# Substitutions in a nanobody against a cyclophilin-like domain

A surface that mixes acidic and oily side chains poses a chemical problem: a binder has to cover the oily groups without stranding charged ones away from water. Such a site was the subject here, on a cyclophilin-like domain-containing protein from an unclassified Anaerocolumna, and the binder was a nanobody of 118 residues. The structures and binding effects described, however plausible, were all computed and not measured.

Target sequence: MTFKEALEDDLEVFFNLDEFAEIHIIDGVEMPIIMDEDALEELKVTQDVDYDGIYKSVLLFYAKTSDIGSKPAINALMEIDDNMYKVIGASSNGDVLKIIVGWYED

Starting nanobody: QVQLVESGGGLVQAGGSLRLSCAASGSTFSDYNIGWYRQAPGKQRDFLAVISRRGITAYADSVKGRFTISRDNAKNTAYLQMNSLKVEDTAVYYCAATEPLSSDPAYWGQGTQVTVSS

Backbone model:
């Protein structure tokens, strides 16, 4: 079952499942997020965007809008665990944010 | 409102060091991420380093290993230690305060000139 299929059923259940989500610290706040390497790879192929030419580290993850507060602005700084990132993409379905972040160095 | 004032700029020989300070007044300094930027004549303002409210740091590749950002929230001050300076580091240096989740700094300092001579 993919995250997209799970999202249609019950948001809270899937953010609490060990299979999909892990606790991370976002700007000092612990919350469950879902990392998705497959979605990141698909985005690179479909949008013809060369993240590797600008950013050394790129992550794509999902988080609940209620946990983040609001959709972050593009180029906003975001602390994820022990690392600082810049928001390079963000979209929302209202309840869930899909966030793409990157940094110039690893 | 926060007011930021940079100091510590000046003339230095290549290979030398300078320490810049960014003193804040007004609002609570501890609520902001603090960044350092620079702008050389005719060029865009470049990001150099940032330090989060919790002390997590990040650097542009061009300065990593040479520059160190730090902050002292009790003194409402951030610092940029610049070592192994090169002529290409010549610029006006700015500190800036950014709210979490925001793309642009809310407050900027006036800038301090750093000139590196060969």
């Amino acid at each position: 079952m993919t995250f997209k299929e799970a999202l249609e059923d019950d948001l809270e259940v899937f953010f609490n499942l060990d299979e999909f989500a892990e606790i991370h610290i976002i700007d000092g706040v612990e919350m469950p997020i879902i990392m998705d390497e497959d979605a990141l790879e698909e985005l690179k192929v479909t949008q013809d965007v060369d993240y590797d030419g600008i950013y050394k580290s790129v992550l794509l993850f999902y988080a609940k809008t209620s946990d983040i507060g609001s959709k972050p602005a593009i180029n906003a700084l975001m602390e994820i665990d022990d690392n600082m990132y810049k928001v390079i993409g963000a979209s929302s379905n209202g309840d869930v944010l899909k966030i793409i972040v990157g940094w110039y160095e690893d | 409102q926060v007011q930021l004032v940079e100091s510590g700029g000046g003339l230095v020989q290549a290979g030398g060091s300078l320490r810049l300070s960014c003193a804040a007044s007004g609002s609570t300094f501890s609520d902001y991420n603090i960044g350092w930027y620079r702008q050389a004549p005719g060029k865009q303002r470049d990001f150099l380093a940032v330090i989060s409210r919790r002390g997590i740091t990040a650097y542009a590749d061009s300065v990593k290993g040479r520059f160190t950002i730090s902050r002292d929230n009790a003194k409402n001050t951030a610092y940029l230690q610049m070592n192994s300076l090169k002529v290409e580091d010549t610029a006006v240096y700015y500190c800036a305060a950014t709210e979490p989740l925001s793309s642009d700094p809310a407050y900027w300092g006036q800038g301090t000139q750093v000139t590196v001579s060969s």

Residues are numbered sequentially along each chain, not by an antibody scheme. In the starting model, the binder's CDR2 loop lay against the target's strands, with V50, I56 and A58 making nonpolar contacts and S52 and R54 engaging the target's E79. The binder's framework residue F47 met the target's W103, and L101 in CDR3 reached the target's helical I68. Each round altered the working design, meaning the best one so far, and was compared with it.

Round 1. The first substitution was A58G in CDR2, where the alanine had rested against the target's M84 and W103. With it, the binder ended up with better predicted binding, and A58G entered the working design. Glycine only grazed those two residues. Removing the methyl group may have let the backbone settle more comfortably beside their bulky side chains.

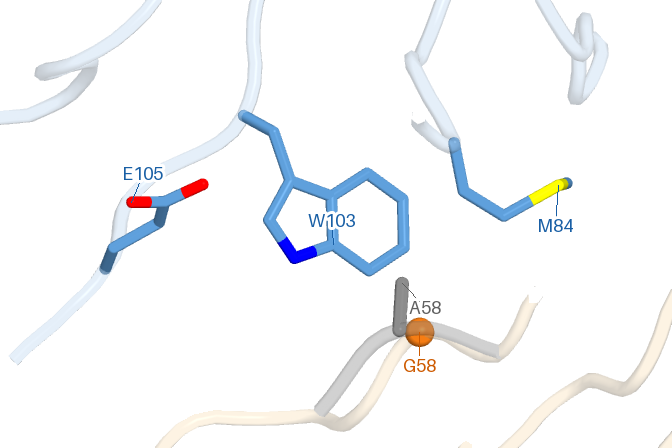
A58G beside the target's M84, W103 and E105, with the old side chain in gray, the new one in orange and target residues in blue. Each close-up shows one of several predicted models, with close polar atoms joined by dashes; a bond that most other predictions lack is treated as absent in the text.

Round 2. V50N and L101I were made together. V50 had lain against the target's L77 and M84, while L101 had brushed D27, I68, A76, L77 and M78. Swapping in the pair left a far weaker predicted binder, and neither was kept. No reliable bound arrangement emerged. A polar amide may have suited the oily patch poorly, but this round could not separate the two substitutions.

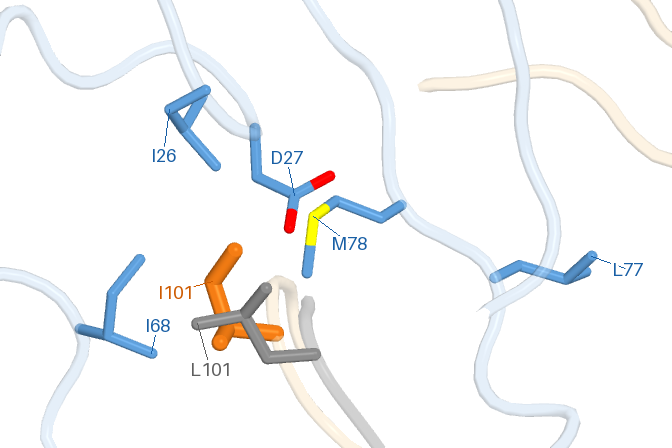
L101I, laid onto the earlier design's pose, with the target's I26, D27, I68, L77 and M78.

Round 3. S52Q lengthened a CDR2 side chain that had hydrogen-bonded to the target's E79. When it was made, the binder was predicted to bind far worse, so serine stayed. The variant could not be placed on the target with confidence. Glutamine can also donate hydrogen bonds, but it was probably too long for the space the serine hydroxyl occupied.

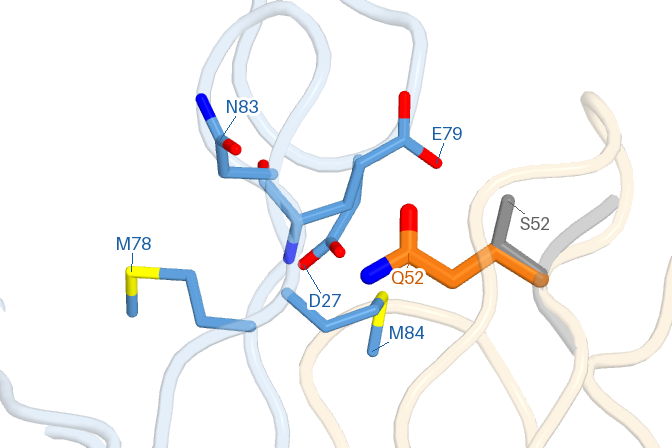
S52Q, laid onto the earlier design's pose, with the target's D27, M78, E79, N83 and M84.

Round 4. G58I put a branched hydrocarbon where glycine had lightly touched the target's M84 and W103. In the prediction, this left the binder holding the target far less tightly, and it was dropped. The model gave no trustworthy complex. Isoleucine is a chemical match for such neighbours, so a lack of room was the likelier trouble.

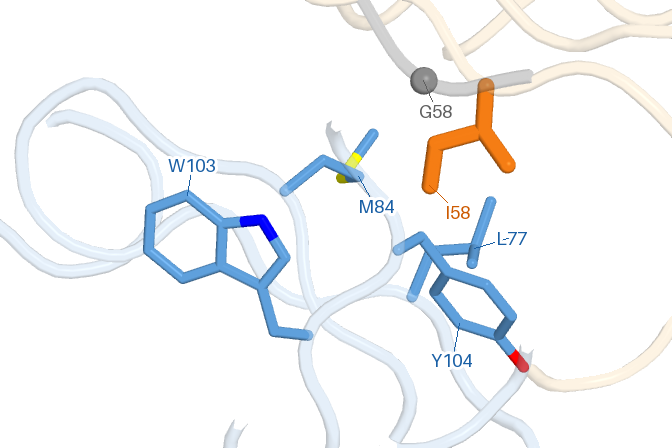
G58I with the target's L77, M84, W103 and Y104.

Round 5. I56Y and L101W introduced two aromatic rings. I56 had lain across the target's E79, D82, N83 and M84, and L101 had skimmed the surface around I68 and M78. Computationally, the binder carrying both compared very unfavorably with the working design, which stood unchanged. Its position on the target was uncertain. Either ring, or both, may have been too bulky.

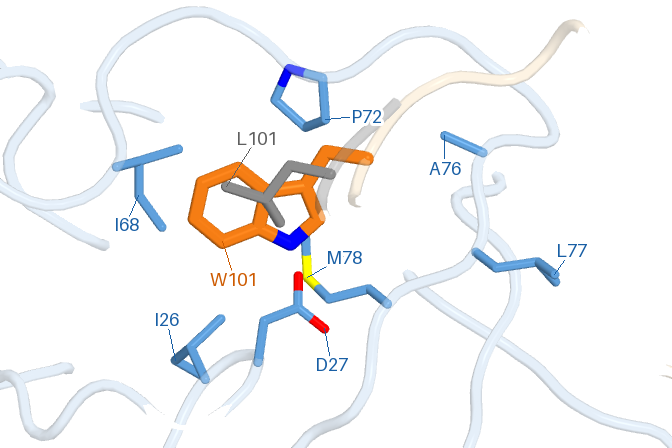
L101W with the target's I26, D27, I68, P72, A76, L77 and M78.

Round 6. G58V placed valine at the glycine's light contact with the target's M84 and W103. Introducing it lowered the predicted affinity sharply, and glycine remained. Again there was no dependable binding geometry. Glycine had outdone alanine, and both branched residues had fared badly, which suggested that the target left almost no room here.

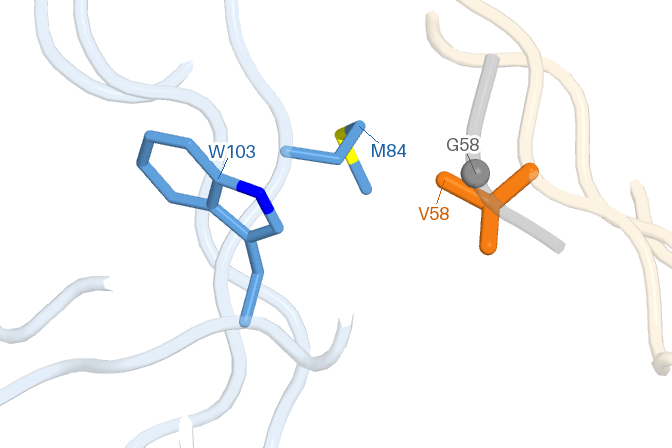
G58V with the target's M84 and W103.

Round 7. I56R put a positive charge in place of the isoleucine touching the target's E79, D82, N83 and M84. The binder ended up with far worse predicted binding, and the substitution was discarded. No convincing complex formed in the model. Nearby acids can make arginine look attractive, but its long side chain probably could not fit where the compact isoleucine had sat.

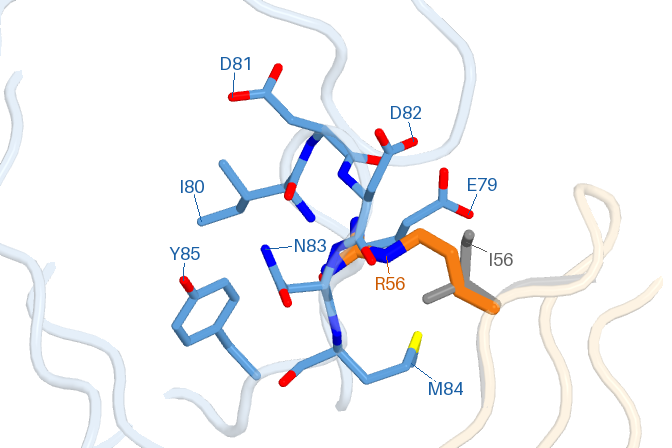
I56R, laid onto the earlier design's pose, with the target's E79, I80, D81, D82, N83, M84 and Y85.

Round 8. I56T altered the same isoleucine, with its contacts to the target's E79, D82, N83 and M84. Swapping in threonine left a stronger predicted binder, and the working design now carried A58G and I56T. Threonine kept those contacts and added a hydrogen bond to E79. It branches like isoleucine but carries a hydroxyl, which likely suited this boundary between oily and acidic surface.

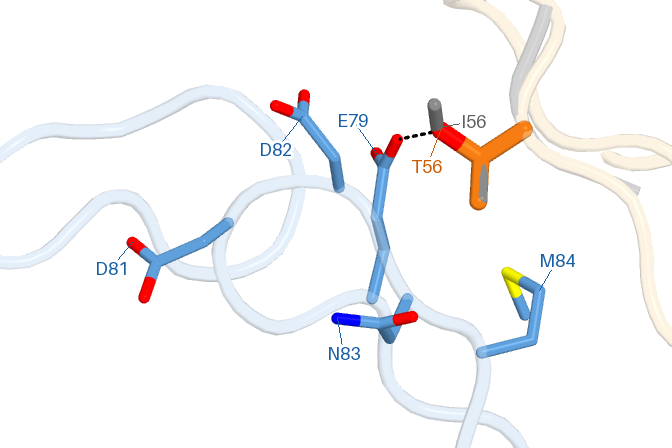
I56T with the target's E79, D81, D82, N83 and M84.

Round 9. L101I was tried alone, at a leucine that now leaned on the target's D27 and M78. With this substitution, the binder was expected to bind worse, so leucine stayed. Isoleucine touched D27 and I68, and its backbone hydrogen-bonded to D27. Elsewhere, the binder's F47 traded the target's Y104 for L77, and V50 lost the target's W103. Branching closer to the backbone may have shifted the binder at a cost the new bond did not repay.

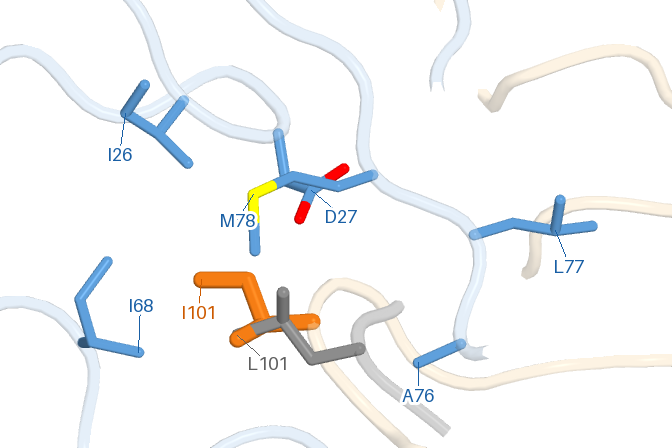
L101I with the target's I26, D27, I68, A76, L77 and M78.

Round 10. V50R replaced the valine nestled against the target's L77, M84 and W103. According to the model, it left the binder attached far less tightly, and it was not kept. Arginine formed a salt bridge with D27 and a hydrogen bond to the backbone of L77, which it still touched. However, it gave up M84 and W103, while the binder's F47 lost the target's W103 and Y104, and T56 lost D82. The polar gains apparently could not make up for the disturbed nonpolar packing.

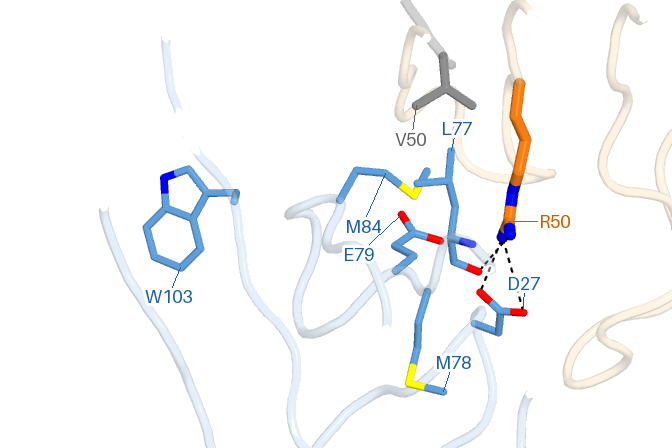
V50R with the target's D27, L77, M78, E79, M84 and W103.

Round 11. S52W exchanged the serine bonded to the target's E79 for tryptophan. In the computation, this binder compared very poorly with the working design, and serine was retained. No credible placement on the target was found. As with glutamine, the larger side chain probably crowded a tight spot while removing the hydroxyl.

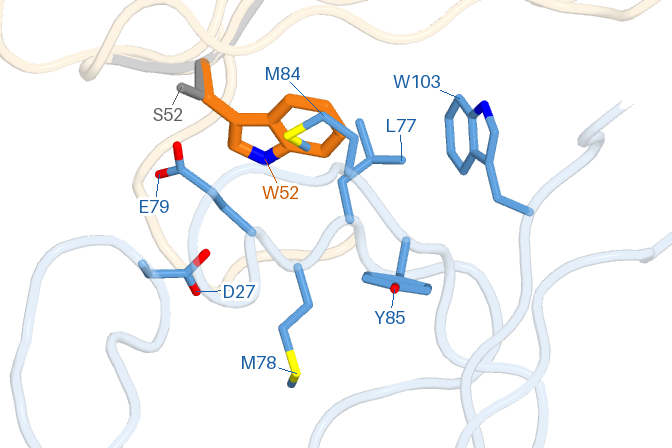
S52W, laid onto the earlier design's pose, with the target's D27, L77, M78, E79, M84, Y85 and W103.

Round 12. S52G removed the side chain that hydrogen-bonded to the target's E79. Introducing it greatly lowered the predicted affinity, and it was set aside. Glycine made only a faint contact with M84. The binder's F47 and D61 lost the target's Y104, and D61 came near the like-charged D106 of the target. Crowding could not explain this result, so position 52 seemed to need a hydroxyl as well as small size.

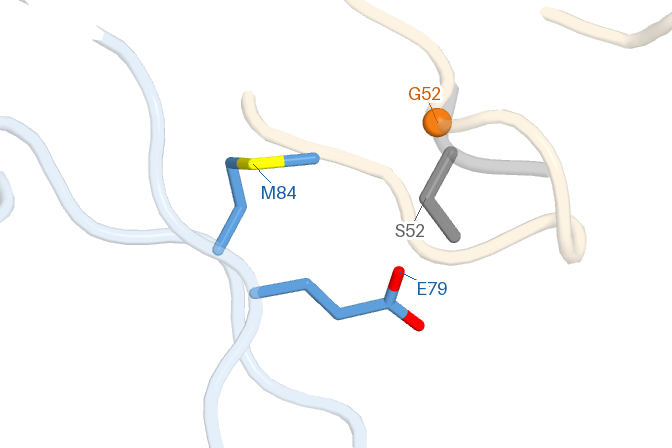
S52G with the target's E79 and M84.

Round 13. R53N changed a CDR2 arginine that had hydrogen-bonded to the backbone of the target's D27. The binder ended up with worse computed binding, so arginine stayed. Asparagine found no lasting partner, and the binder's P100 lost D27, although its S103 picked up the target's N75. A short, neutral side chain may have forfeited a general attraction to this acidic surface.

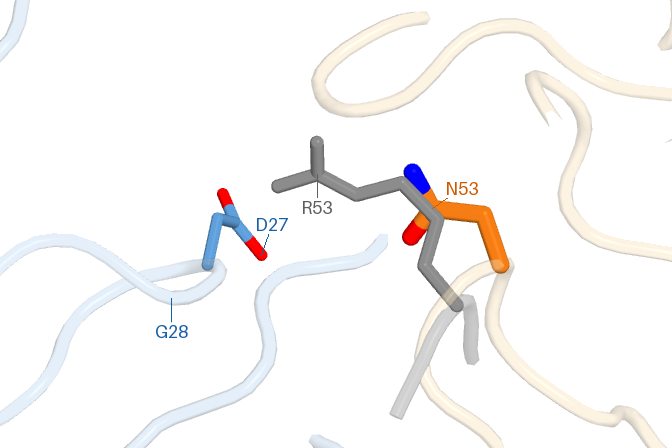
R53N with the target's D27 and G28.

Round 14. S103R enlarged a CDR3 serine that had touched the target's A76. Swapping it in left a weaker predicted binder, and the working design was unchanged. Arginine made a salt bridge with D27, bonded to the backbone of I68 and lay against M78. Meanwhile the binder's V50 and Y59 lost their hold on the target's W103, and F47 moved from Y104 to L77. Gains at one edge seemingly pulled the binder away from the other.

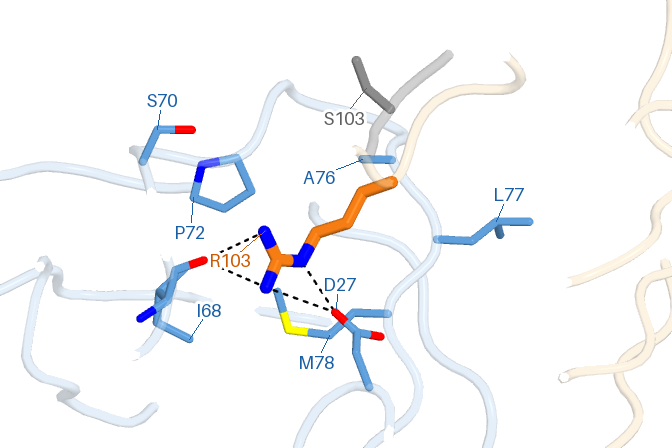
S103R, with the old binder laid onto the new pose, among the target's D27, I68, S70, P72, A76, L77 and M78.

Round 15. R53H and S103Q were combined, replacing the arginine bonded to the target's D27 backbone and the serine beside its A76. With both made, the binder was predicted to bind worse, and neither went forward. Histidine preserved the D27 bond, while glutamine bonded to the backbone of K71 and touched P72, A73 and A76. The binder's V50 lost the target's W103, and L101 lost M78 but gained contacts with I26 and D27. These mixed changes did not clearly explain the result or single out either substitution.

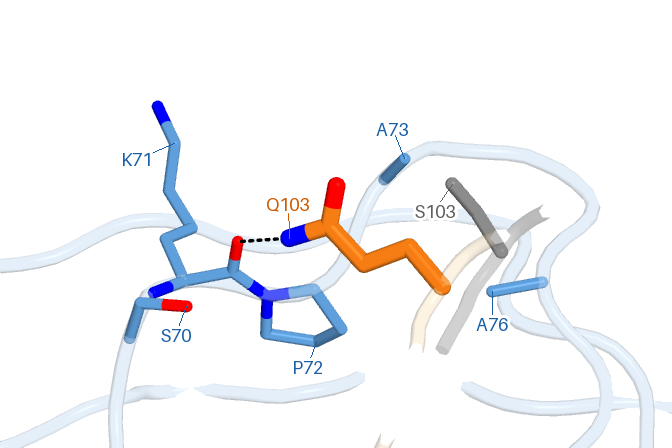
S103Q, with the old binder laid onto the new pose, among the target's S70, K71, P72, A73 and A76.

Round 16. N33Q in CDR1 was paired with P100I in CDR3. N33 had made no consistent contact, and P100 had rested on the target's D27. Together they left the binder holding the target more tightly in the prediction, and both joined the working design. Q33 hydrogen-bonded to the backbone of the target's L77, plausibly thanks to its extra reach, and I100 still touched D27. The binder's F47 gained L77 and L101 shifted toward I68, though V50 lost the target's W103. Neither substitution was tried alone, so the credit belonged to the pair.

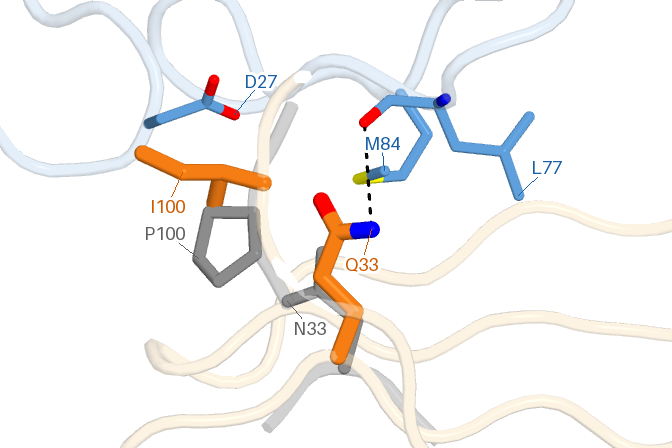
N33Q and P100I with the target's D27, L77 and M84.

Round 17. R53K substituted lysine for the arginine bonded to the backbone of the target's D27. Computationally, this binder bound comparably to the working design, which therefore kept arginine. Lysine made no persistent contact, and the binder's Q33 took over from F47 in leaning against the target's L77. Lysine and asparagine both lost the hydrogen bond, yet only asparagine lost ground, hinting that positive charge or length mattered more than the bond.

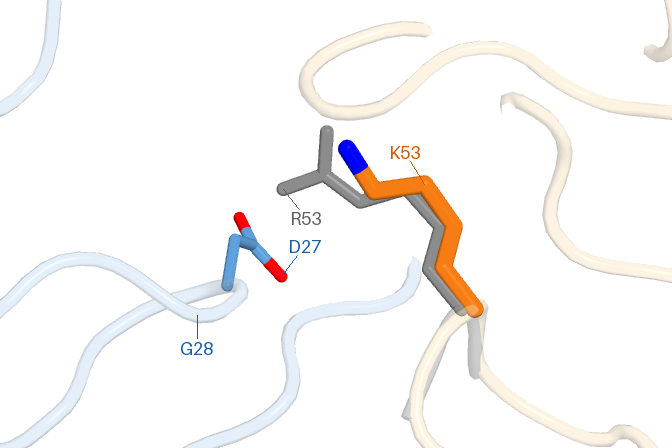
R53K with the target's D27 and G28.

The best design overall was the one from round 16, carrying N33Q, I56T, A58G and P100I. It was predicted to bind far better than the starting nanobody, and its interface was modelled with confidence.

Final nanobody: QVQLVESGGGLVQAGGSLRLSCAASGSTFSDYQIGWYRQAPGKQRDFLAVISRRGTTGYADSVKGRFTISRDNAKNTAYLQMNSLKVEDTAVYYCAATEILSSDPAYWGQGTQVTVSS

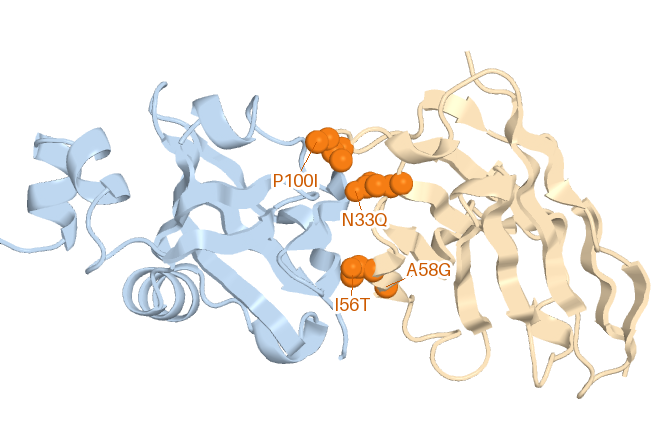
The whole final complex, with the target in pale blue, the binder in pale orange and the side chains that differ from the start as orange spheres.

For this target, the predictions favored a close fit over the oily patch formed by its L77, M84 and W103. The binder covered that patch with an aromatic F47 and a compact, nonpolar V50, and did best with no side chain at position 58. Around the target's E79, they favored small hydroxyl-bearing residues at binder positions 52 and 56, alongside R54, which formed salt bridges with the target's E79 and D82.

Toward the edges, the models preferred a long, positive side chain at binder position 53, leucine over isoleucine at 101, and a small serine at 103. They also favored Q33 and I100 as a pair, meeting the target's L77 backbone and D27 respectively. The binder's Y59, D61 and K64 completed the interface along the target's W103, Y104 and E105.

The predictions argued against bulk at binder positions 52, 56 and 58, and against removing the hydroxyl at 52. They also discouraged adding arginine simply because the target was acidic: at binder positions 50, 56 and 103 it lowered the computed affinity, even where it made a salt bridge.